# Side-chain changes in a minibinder against an IclR-family regulator

The target is an IclR-family transcriptional regulator from Lactobacillaceae, possibly a single domain of it: MPETKLYGTVVVRAKEILDFIAQSRHAPSLKEISAGINMTKPTVLKILTTLDVLGLVTRSTDGKQYRLGMELFRYGQKVAEDFDIRQIAEAPLSTLRDQTDETINLGILANHRVTLVKKFESPQSVNLKSHIGGSMNLYSSSMGKAILATLDESKLADYLSTIGHLEAITPNTITDTEKLKQDLAHVRERGYSIDNEENEPDVYCLGFSLIKKGELYGAFSITTPKYRMSIDRQEMFITFAKAAQQKIIATL

The starting binder has 64 residues: GRRERRRKRLRAVLFALLVATRMARVEVRERMRDGDSEALREAFRRLERFEDALLEALEEVREQ

Computed backbone of the complex, before any changes:
């Protein structure tokens, strides 16, 4: 649906403020928020005051800094209680982690990004740090590309229009829209995505979508140091991952 | 040709063995968590060595 007109401009502004606070390394000040989202201080202060009263932000004791409020935690708990992809995927992905000895991530599509909702860490004593914050780009991650490959042309075009351009995260990141579409075509043909050091140097990921009857429920990935992923190991891991994928989808 | 078909069949057999070996390795690892023993540790090491040999063989077949 190309319905793009938004109403309730203050809601959009509030989200921008919440997003800025959520992405900040430290609790930002009014000045930092105002400058960061290019919004006047009086407007930001008015919205922050309302968000504070509603419990969506919390003002520091000295009144100079803002952090996300505990009401957002309650919303997150309710989302977790109602969404059972984590429960459905638990056993199959735990088995996949054991079969591969590599880290398995489970993510969902939220706000044009992949949000990590569960991680099944490798049982090995030494692991390459696989760092995926709270969210990842769709175009540069294995789970993200697996998700993008499930979209029809209209939805893919909407995504590309929304992000504007494909920023390079690493030297291997696909930054050309036509090359990305070619890669997604390969994802559709073979049934899995490859993140070949595109999101993080030295990290190689295989991604698998969780879609049933046109409904997207999420995606999972096998994350490994590049040097450990030989061609034959990759083929073996794909065999295990497709079995896990089938088990999850059958339960959906 | 005939050489290519023979190579594909060999690769398929070696790959099936690789998968079966990994599955056996996982089963032995699980049993070790329930009750470790030297017999289980030796079985695990033998499966690891066999898996390594299968990976080497698969690489050699691909490079032909």
């Amino acid at each position: 649906m190309p319905e793009t007109k938004l109403y309730g401009t203050v809601v959009v502004r509030a989200k921008e403020i919440l997003d800025f606070i959520a992405q900040s390394r430290h609790a930002p000040s009014l000045k930092e928020i105002s400058a960061g989202i290019n919004m006047t201080k009086p407007t930001v202060l008015k919205i922050l005051t309302t968000l504070d009263v509603l419990g969506l932000v919390t003002r520091s004791t000295d009144g100079k800094q803002y952090r996300l409020g505990m009401e957002l935690f309650r919303y997150g708990q309710k989302v977790a209680e109602d969404f059972d992809i984590r429960q459905i995927a638990e056993a199959p992905l735990s088995t996949l982690r054991d079969q591969t000895d590599e880290t398995i991530n489970l993510g969902i599509l939220a706000n044009h990004r992949v949000t990590l909702v569960k991680k099944f860490e490798s049982p090995q004593s030494v692991n390459l740090k696989s760092h995926i914050g709270g969210s990842m780009n769709l175009y540069s991650s294995s789970m993200g590309k697996a998700i993008l490959a499930t979209l029809d042309e209209s939805k893919l075009a909407d995504y590309l229009s929304t992000i504007g351009h494909l920023e390079a995260i690493t030297p291997n990141t696909i930054t050309d829209t036509e090359k990305l579409k070619q890669d997604l075509a390969h994802v559709r043909e073979r049934g899995y995505s490859i993140d070949n050091e595109e999101n993080e140097p030295d990290v190689y990921c295989l991604g698998f979508s969780l879609i049933k009857k046109g409904e997207l429920y999420g995606a999972f990935s096998i994350t490994t140091p590049k040097y450990r992923m030989s061609i034959d190991r990759q083929e073996m891991f794909i065999t295990f991952a497709k079995a896990a994928q089938q088990k999850i989808i059958a339960t959906l | 040709g005939r050489r290519e078909r023979r190579r594909k069949r060999l690769r398929a057999v070696l790959f099936a063995l690789l998968v079966a070996t990994r599955m056996a390795r996982v089963e032995v690892r699980e049993r070790m968590r329930d009750g470790d023993s030297e017999a289980l540790r030796e079985a695990f090491r033998r499966l690891e060595r066999f898996e390594d040999a299968l990976l080497e063989a698969l690489e050699e077949v691909r490079e032909q």

The target site joins a polar stretch, including Asp98, Gln99 and Asp101, to a helix where hydrophobic Met236 and Phe240 lie beside charged Asp232, Arg233 and Glu235. The binder's first helix spans both regions, while its second meets the target around Asp232. Residues numbered up to 64 below are the binder's, and higher numbers are the target's.

All structures and binding effects here are computed, not measured. Each design is made from, and compared with, the best one so far, called the parent.

## Design 1

Arginines 22 and 29, both in the first helix, change to alanine. Arg22 hydrogen-bonds to the target's Gln99 backbone and lies against Met236 and Phe240, near the like-charged Arg233. Arg29 only grazes Asp101.

With these changes, interaction with the target is predicted to be strongly disfavoured. No reliable bound arrangement emerges. Losing Arg22, which links both regions of the site, is the likelier cause, although it is not changed alone.

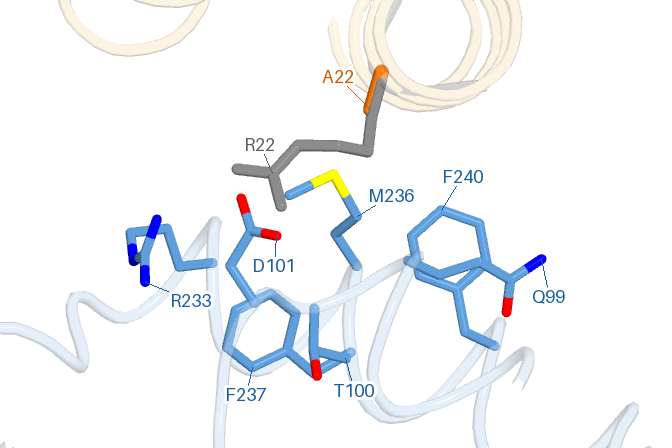
Arginine 22 to alanine, overlaid on the parent's pose, with the old side chain gray, the new one orange and target residues, including Gln99, Met236 and Phe240, blue. In every panel, a dashed line is a polar contact in that particular model; the discussion ignores those that don't recur across predictions.

## Design 2

Phenylalanine 15 changes to tyrosine, glutamate 30 to arginine and leucine 55 to glutamine. In the first helix, Phe15 rests on the target's Glu235 and Met236, and Glu30 lies near Asp98. In the second, Leu55 contacts Asp232 and Arg233.

This design's affinity is estimated to be lower than the parent's. Tyr15 keeps Glu235 and hydrogen-bonds to the Met236 backbone, but Arg30 finds no stable partner, Gln55 retains only Arg233, and Val19 shifts from Phe240 to Met236. The altered packing may outweigh the new bond.

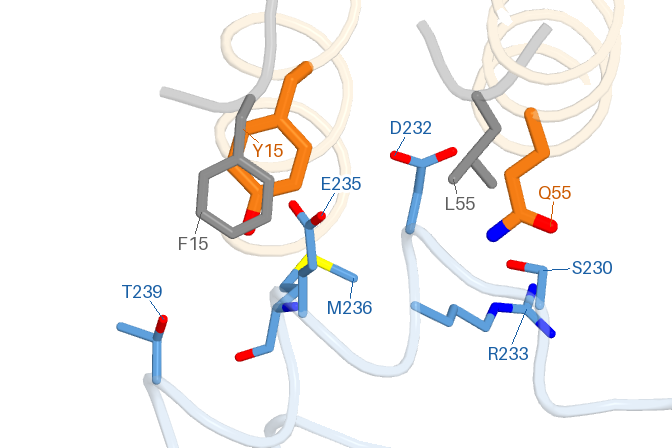
Phenylalanine 15 to tyrosine and leucine 55 to glutamine, with target Asp232, Arg233, Glu235 and Met236.

## Design 3

In the second helix, glutamate 51 changes to serine and leucine 55 to threonine. Glu51 brushes the target's Met236, while Leu55 sits against Asp232 and Arg233.

The result is likely a poorer binder than the parent. Neither new residue holds a contact, suggesting that they are too short. First-helix gains, including a salt bridge from Arg22 to target Asp101, apparently do not compensate.

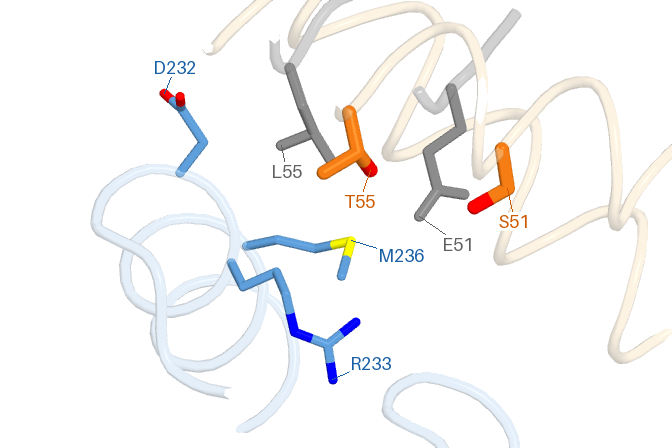
Leucine 55 to threonine and glutamate 51 to serine, with target Asp232, Arg233 and Met236.

## Design 4

Phenylalanine 15 changes to lysine, valine 26 to asparagine and leucine 55 to aspartate. On the target, Phe15 covers Glu235 and Met236, first-helix Val26 meets Asp98 and Gln99, and Leu55 meets Asp232 and Arg233.

Relative to the parent, this design probably binds far worse. Its placement is uncertain. Hydrophobic packing is plausibly lost, and Asp55 could repel the target's Asp232.

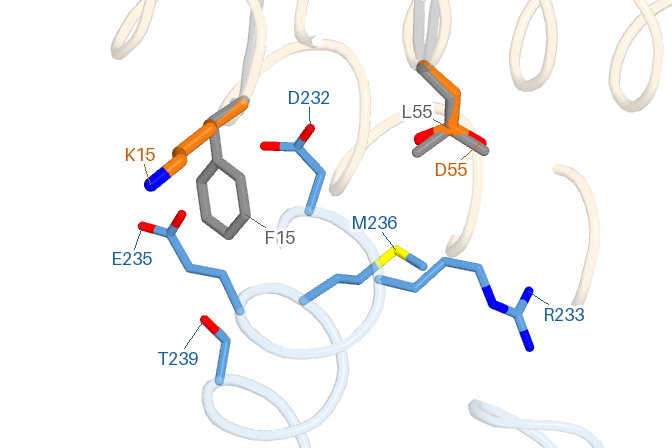
Phenylalanine 15 to lysine and leucine 55 to aspartate, overlaid on the parent's pose near target Asp232, Glu235 and Met236.

## Design 5

Glutamate 30 changes to tyrosine and second-helix glutamate 59 to lysine. Each glutamate lies near a target acid, Asp98 and Asp232 respectively.

With this pair, interaction is predicted to be favoured, and the design becomes the parent. Tyr30 lies against Asp98 and hydrogen-bonds to it, while Lys59 only skims Asp232. Relief of charge repulsion and the tyrosine contact may both contribute.

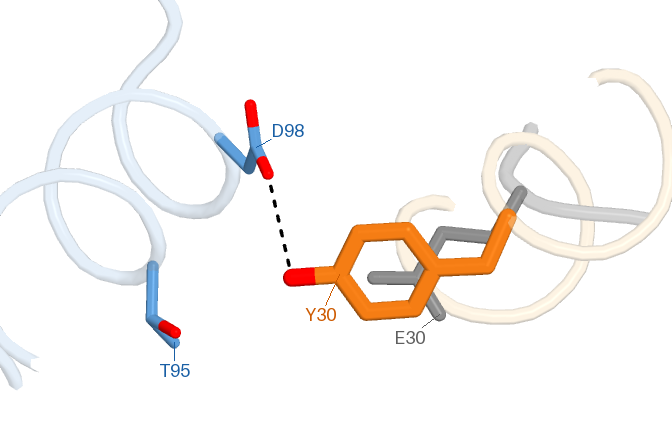
Glutamate 30 to tyrosine, with target Thr95 and Asp98.

## Design 6

Arginine 11 changes to tyrosine, arginine 25 to isoleucine and leucine 58 to methionine. In the parent's first helix, Arg11 forms salt bridges with the target's Asp232 and Glu235, and Arg25 with Asp101. Second-helix Leu58 rests on Asp232.

Affinity is estimated to be far lower than the parent's. No dependable complex is obtained. Removing positive charges that face target acids may be responsible, but the changes cannot be separated.

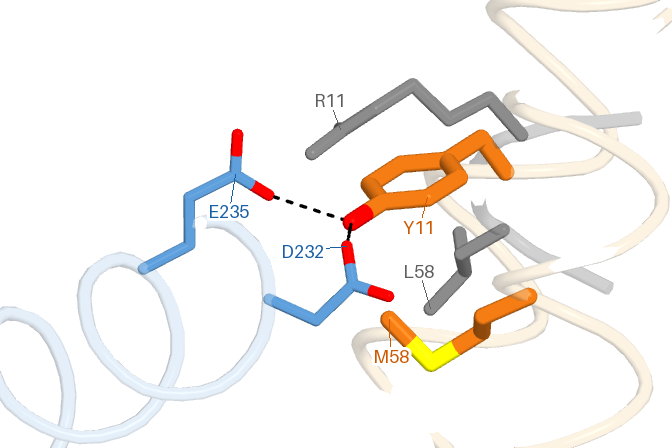
Arginine 11 to tyrosine and leucine 58 to methionine, with target Asp232 and Glu235.

## Design 7

Aspartate 36 changes to proline, phenylalanine 44 to histidine and leucine 55 to phenylalanine. Asp36, in the loop, and Phe44, in the second helix, have no lasting target contact. Leu55 in this parent touches Arg233.

This is likely a better binder than the parent, and all three changes carry forward. Phe55 spreads across the target's Asp232, Arg233 and Met236, while Pro36 and His44 stay off the interface. Arg29 now bonds to the Asp98 backbone and pairs with Asp101, as Arg25 and Arg33 lose their salt bridges. The ring's broader packing is a plausible cause, though indirect effects of the other changes remain possible.

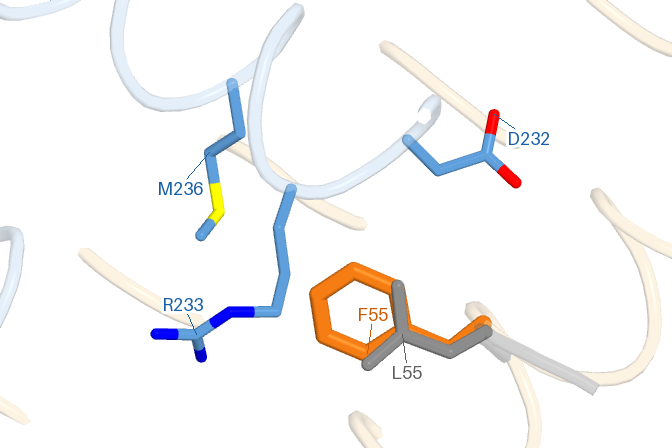
Leucine 55 to phenylalanine, with target Asp232, Arg233 and Met236.

## Design 8

Phenylalanine 15 changes to threonine, arginine 25 to glycine and phenylalanine 55 to glutamine. Both rings contact the target's Met236 and its charged neighbours, whereas Arg25 scarcely reaches Asp101.

Relative to the parent, this design probably binds much worse. It has no well-defined position on the target. Losing both rings would uncover Met236, and glycine may destabilise the first helix.

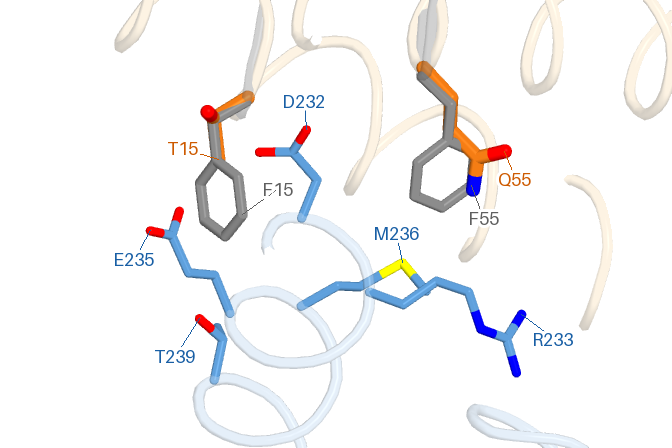
Phenylalanine 15 to threonine and phenylalanine 55 to glutamine, overlaid on the parent's pose near target Asp232, Glu235 and Met236.

## Design 9

Arginine 29 changes to glutamine, tyrosine 30 to isoleucine and arginine 62 to alanine. Arg29 engages the target's Asp98 and Asp101, and Tyr30 bonds to Asp98. Arg62, late in the second helix, lies on Ile231 and pairs with Asp232.

With these changes, interaction is expected to be strongly disfavoured. Gln29 and Ile30 make only marginal contact, Ala62 holds none, and Phe55 leaves Met236. Arg33 regains its salt bridge to Asp98, which seems too little to replace polar anchors at both ends of the site.

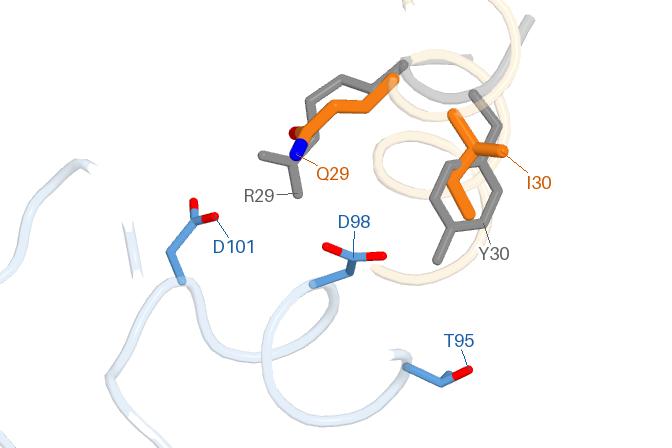
Arginine 29 to glutamine and tyrosine 30 to isoleucine, with target Thr95, Asp98 and Asp101.

## Design 10

First-helix leucine 18 changes to valine and phenylalanine 55 to histidine. Both old residues touch the target's Met236, and Phe55 also covers Asp232 and Arg233.

The estimated affinity falls far below the parent's. Val18 hardly reaches Met236, and His55 only grazes Asp232. The smaller side chains appear to leave this patch underpacked.

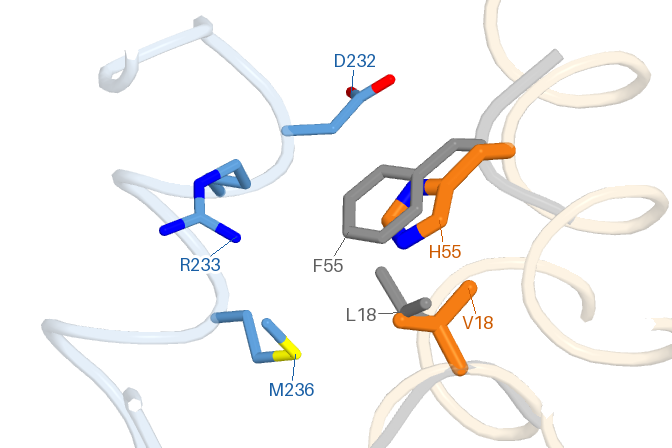
Phenylalanine 55 to histidine and leucine 18 to valine, with target Asp232, Arg233 and Met236.

## Design 11

In the first helix, leucine 18 changes to aspartate and arginine 33 to isoleucine. Leu18 sits on the target's Met236, while Arg33 lightly touches Asp98.

The result is likely a far poorer binder than the parent. No clear binding mode emerges. A carboxylate at position 18 would face nonpolar Met236 near acidic Asp232, making it the more likely cause.

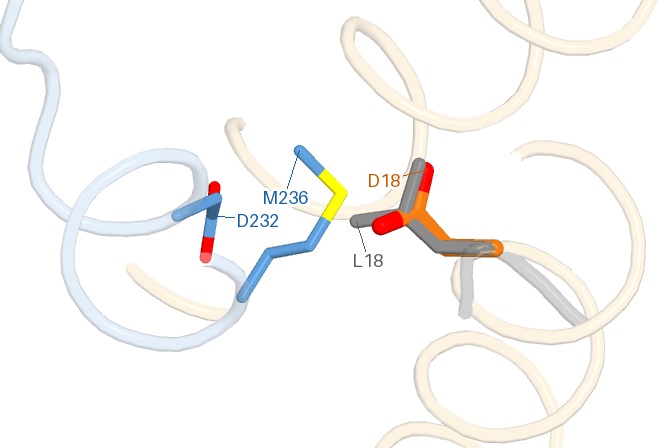
Leucine 18 to aspartate, overlaid on the parent's pose near target Asp232 and Met236.

## Design 12

Leucine 18 changes to tryptophan, arginine 29 to histidine and phenylalanine 55 to tyrosine. Leu18 and Phe55 share the target's Met236, and Arg29 holds Asp98 and Asp101.

Relative to the parent, this design probably binds far worse. Trp18 covers Asp232, Arg233 and Met236, the surface Phe55 occupies in the parent, while Tyr55 instead hydrogen-bonds to Ser230. His29 keeps no stable contact. Crowding between the rings and the lost salt bridge could both matter.

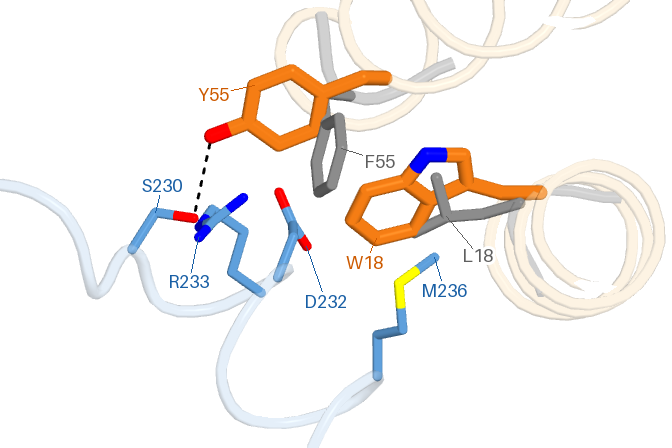
Phenylalanine 55 to tyrosine and leucine 18 to tryptophan, with target Ser230, Asp232, Arg233 and Met236.

## Design 13

Leucine 18 changes to tryptophan, arginine 33 to valine and lysine 59 to phenylalanine. Leu18 contacts the target's Met236, whereas Arg33 and Lys59 merely brush Asp98 and Asp232 respectively.

With this combination, interaction is predicted to be strongly disfavoured. The binder cannot be placed reliably. Tryptophan may again be too bulky, although positive charge near target acids is also lost.

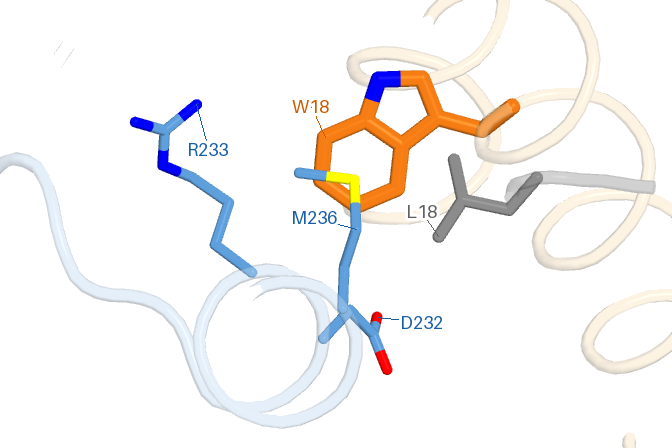
Leucine 18 to tryptophan, with target Asp232, Arg233 and Met236.

## Design 14

Arginine 11 changes to tyrosine, phenylalanine 15 to leucine and glutamate 60 to arginine. Arg11 pairs with the target's Glu235, Phe15 rests on Glu235 and Met236, and second-helix Glu60 has no regular target partner.

Affinity is estimated to be higher than the parent's, and these changes are kept. Tyr11 hydrogen-bonds to Asp232 and lies against it and Glu235. Leu15 preserves Phe15's contacts, Val19 gains Thr239, and Arg60 stays off the interface. Closer packing may explain the gain, though no change is isolated. Tyr11 also appears in design 6, suggesting that the loss there depends on the accompanying changes or the different parent.

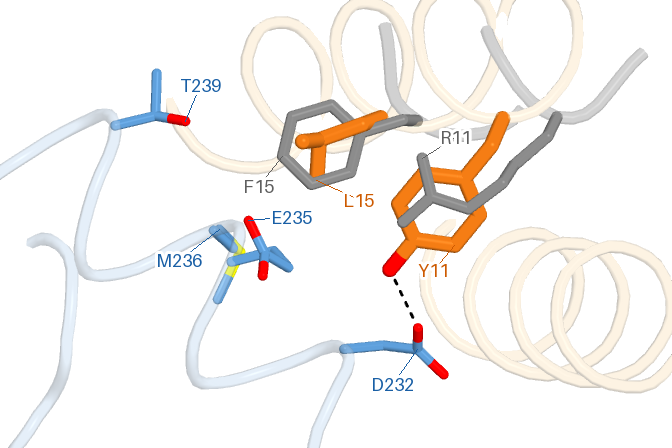
Phenylalanine 15 to leucine and arginine 11 to tyrosine, with target Asp232, Glu235, Met236 and Thr239.

## Design 15

Valine 19 changes to tyrosine and arginine 62 to histidine. First-helix Val19 fits against the target's Thr239 and Phe240, while Arg62 touches Ile231 and forms a salt bridge with Asp232.

This is likely a much poorer binder than the parent. No trustworthy complex results. Tyrosine may overfill the valine's space, and the shorter, mostly neutral histidine is unlikely to keep the salt bridge.

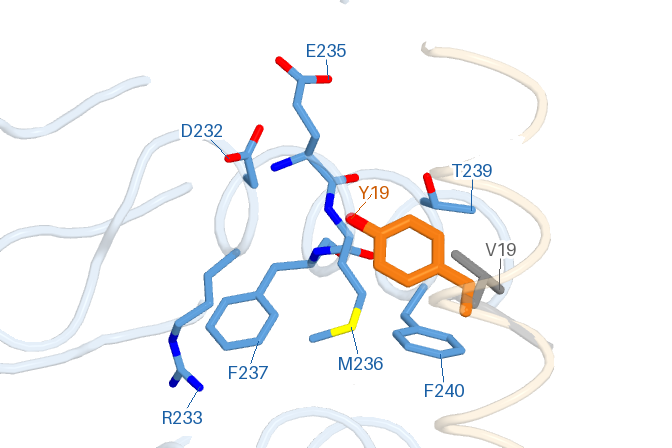
Valine 19 to tyrosine, overlaid on the parent's pose near target Met236, Thr239 and Phe240.

## What the target wants from a binder

Design 14 is the best overall and is predicted to bind far better than the start: GRRERRRKRLYAVLLALLVATRMARVEVRYRMRDGPSEALREAHRRLERFEDALFEALKRVREQ

It carries Tyr11, Leu15, Tyr30, Pro36, His44, Phe55, Lys59 and Arg60, and its interface is modelled with confidence.

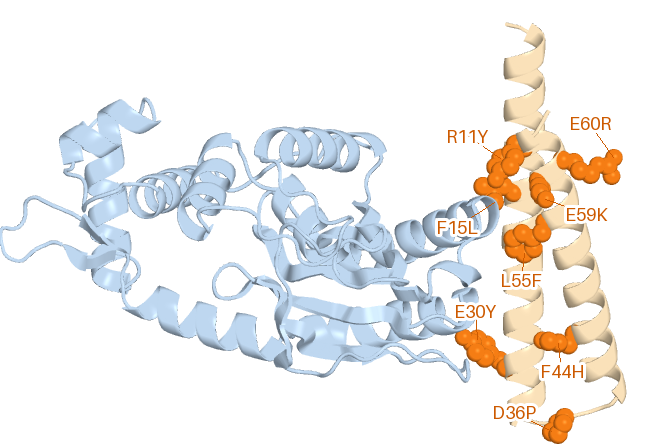
The final complex, with the target pale blue, the binder pale orange and side chains that differ from the start as orange spheres.

The predictions favour a fitted hydrophobic centre: binder Leu15, Leu18 and Phe55 around the target's Met236, and Val19 and Met23 against Phe240, with Arg22 linking this patch to the Gln99 backbone. Around it, they favour hydrogen-bond donors and positive charges facing the target's acids: Arg29 at Asp98 and Asp101, Tyr30 at Asp98, and Tyr11 and Arg62 at Asp232.

Because every design combines changes, these preferences are inferences. The predictions argue against acidic residues facing the target's Asp98 or Asp232, shortening the binder's arginines at 22, 29 or 62, small or polar residues at 55, a bulky ring at 19, and smaller, charged or much larger replacements for Leu18.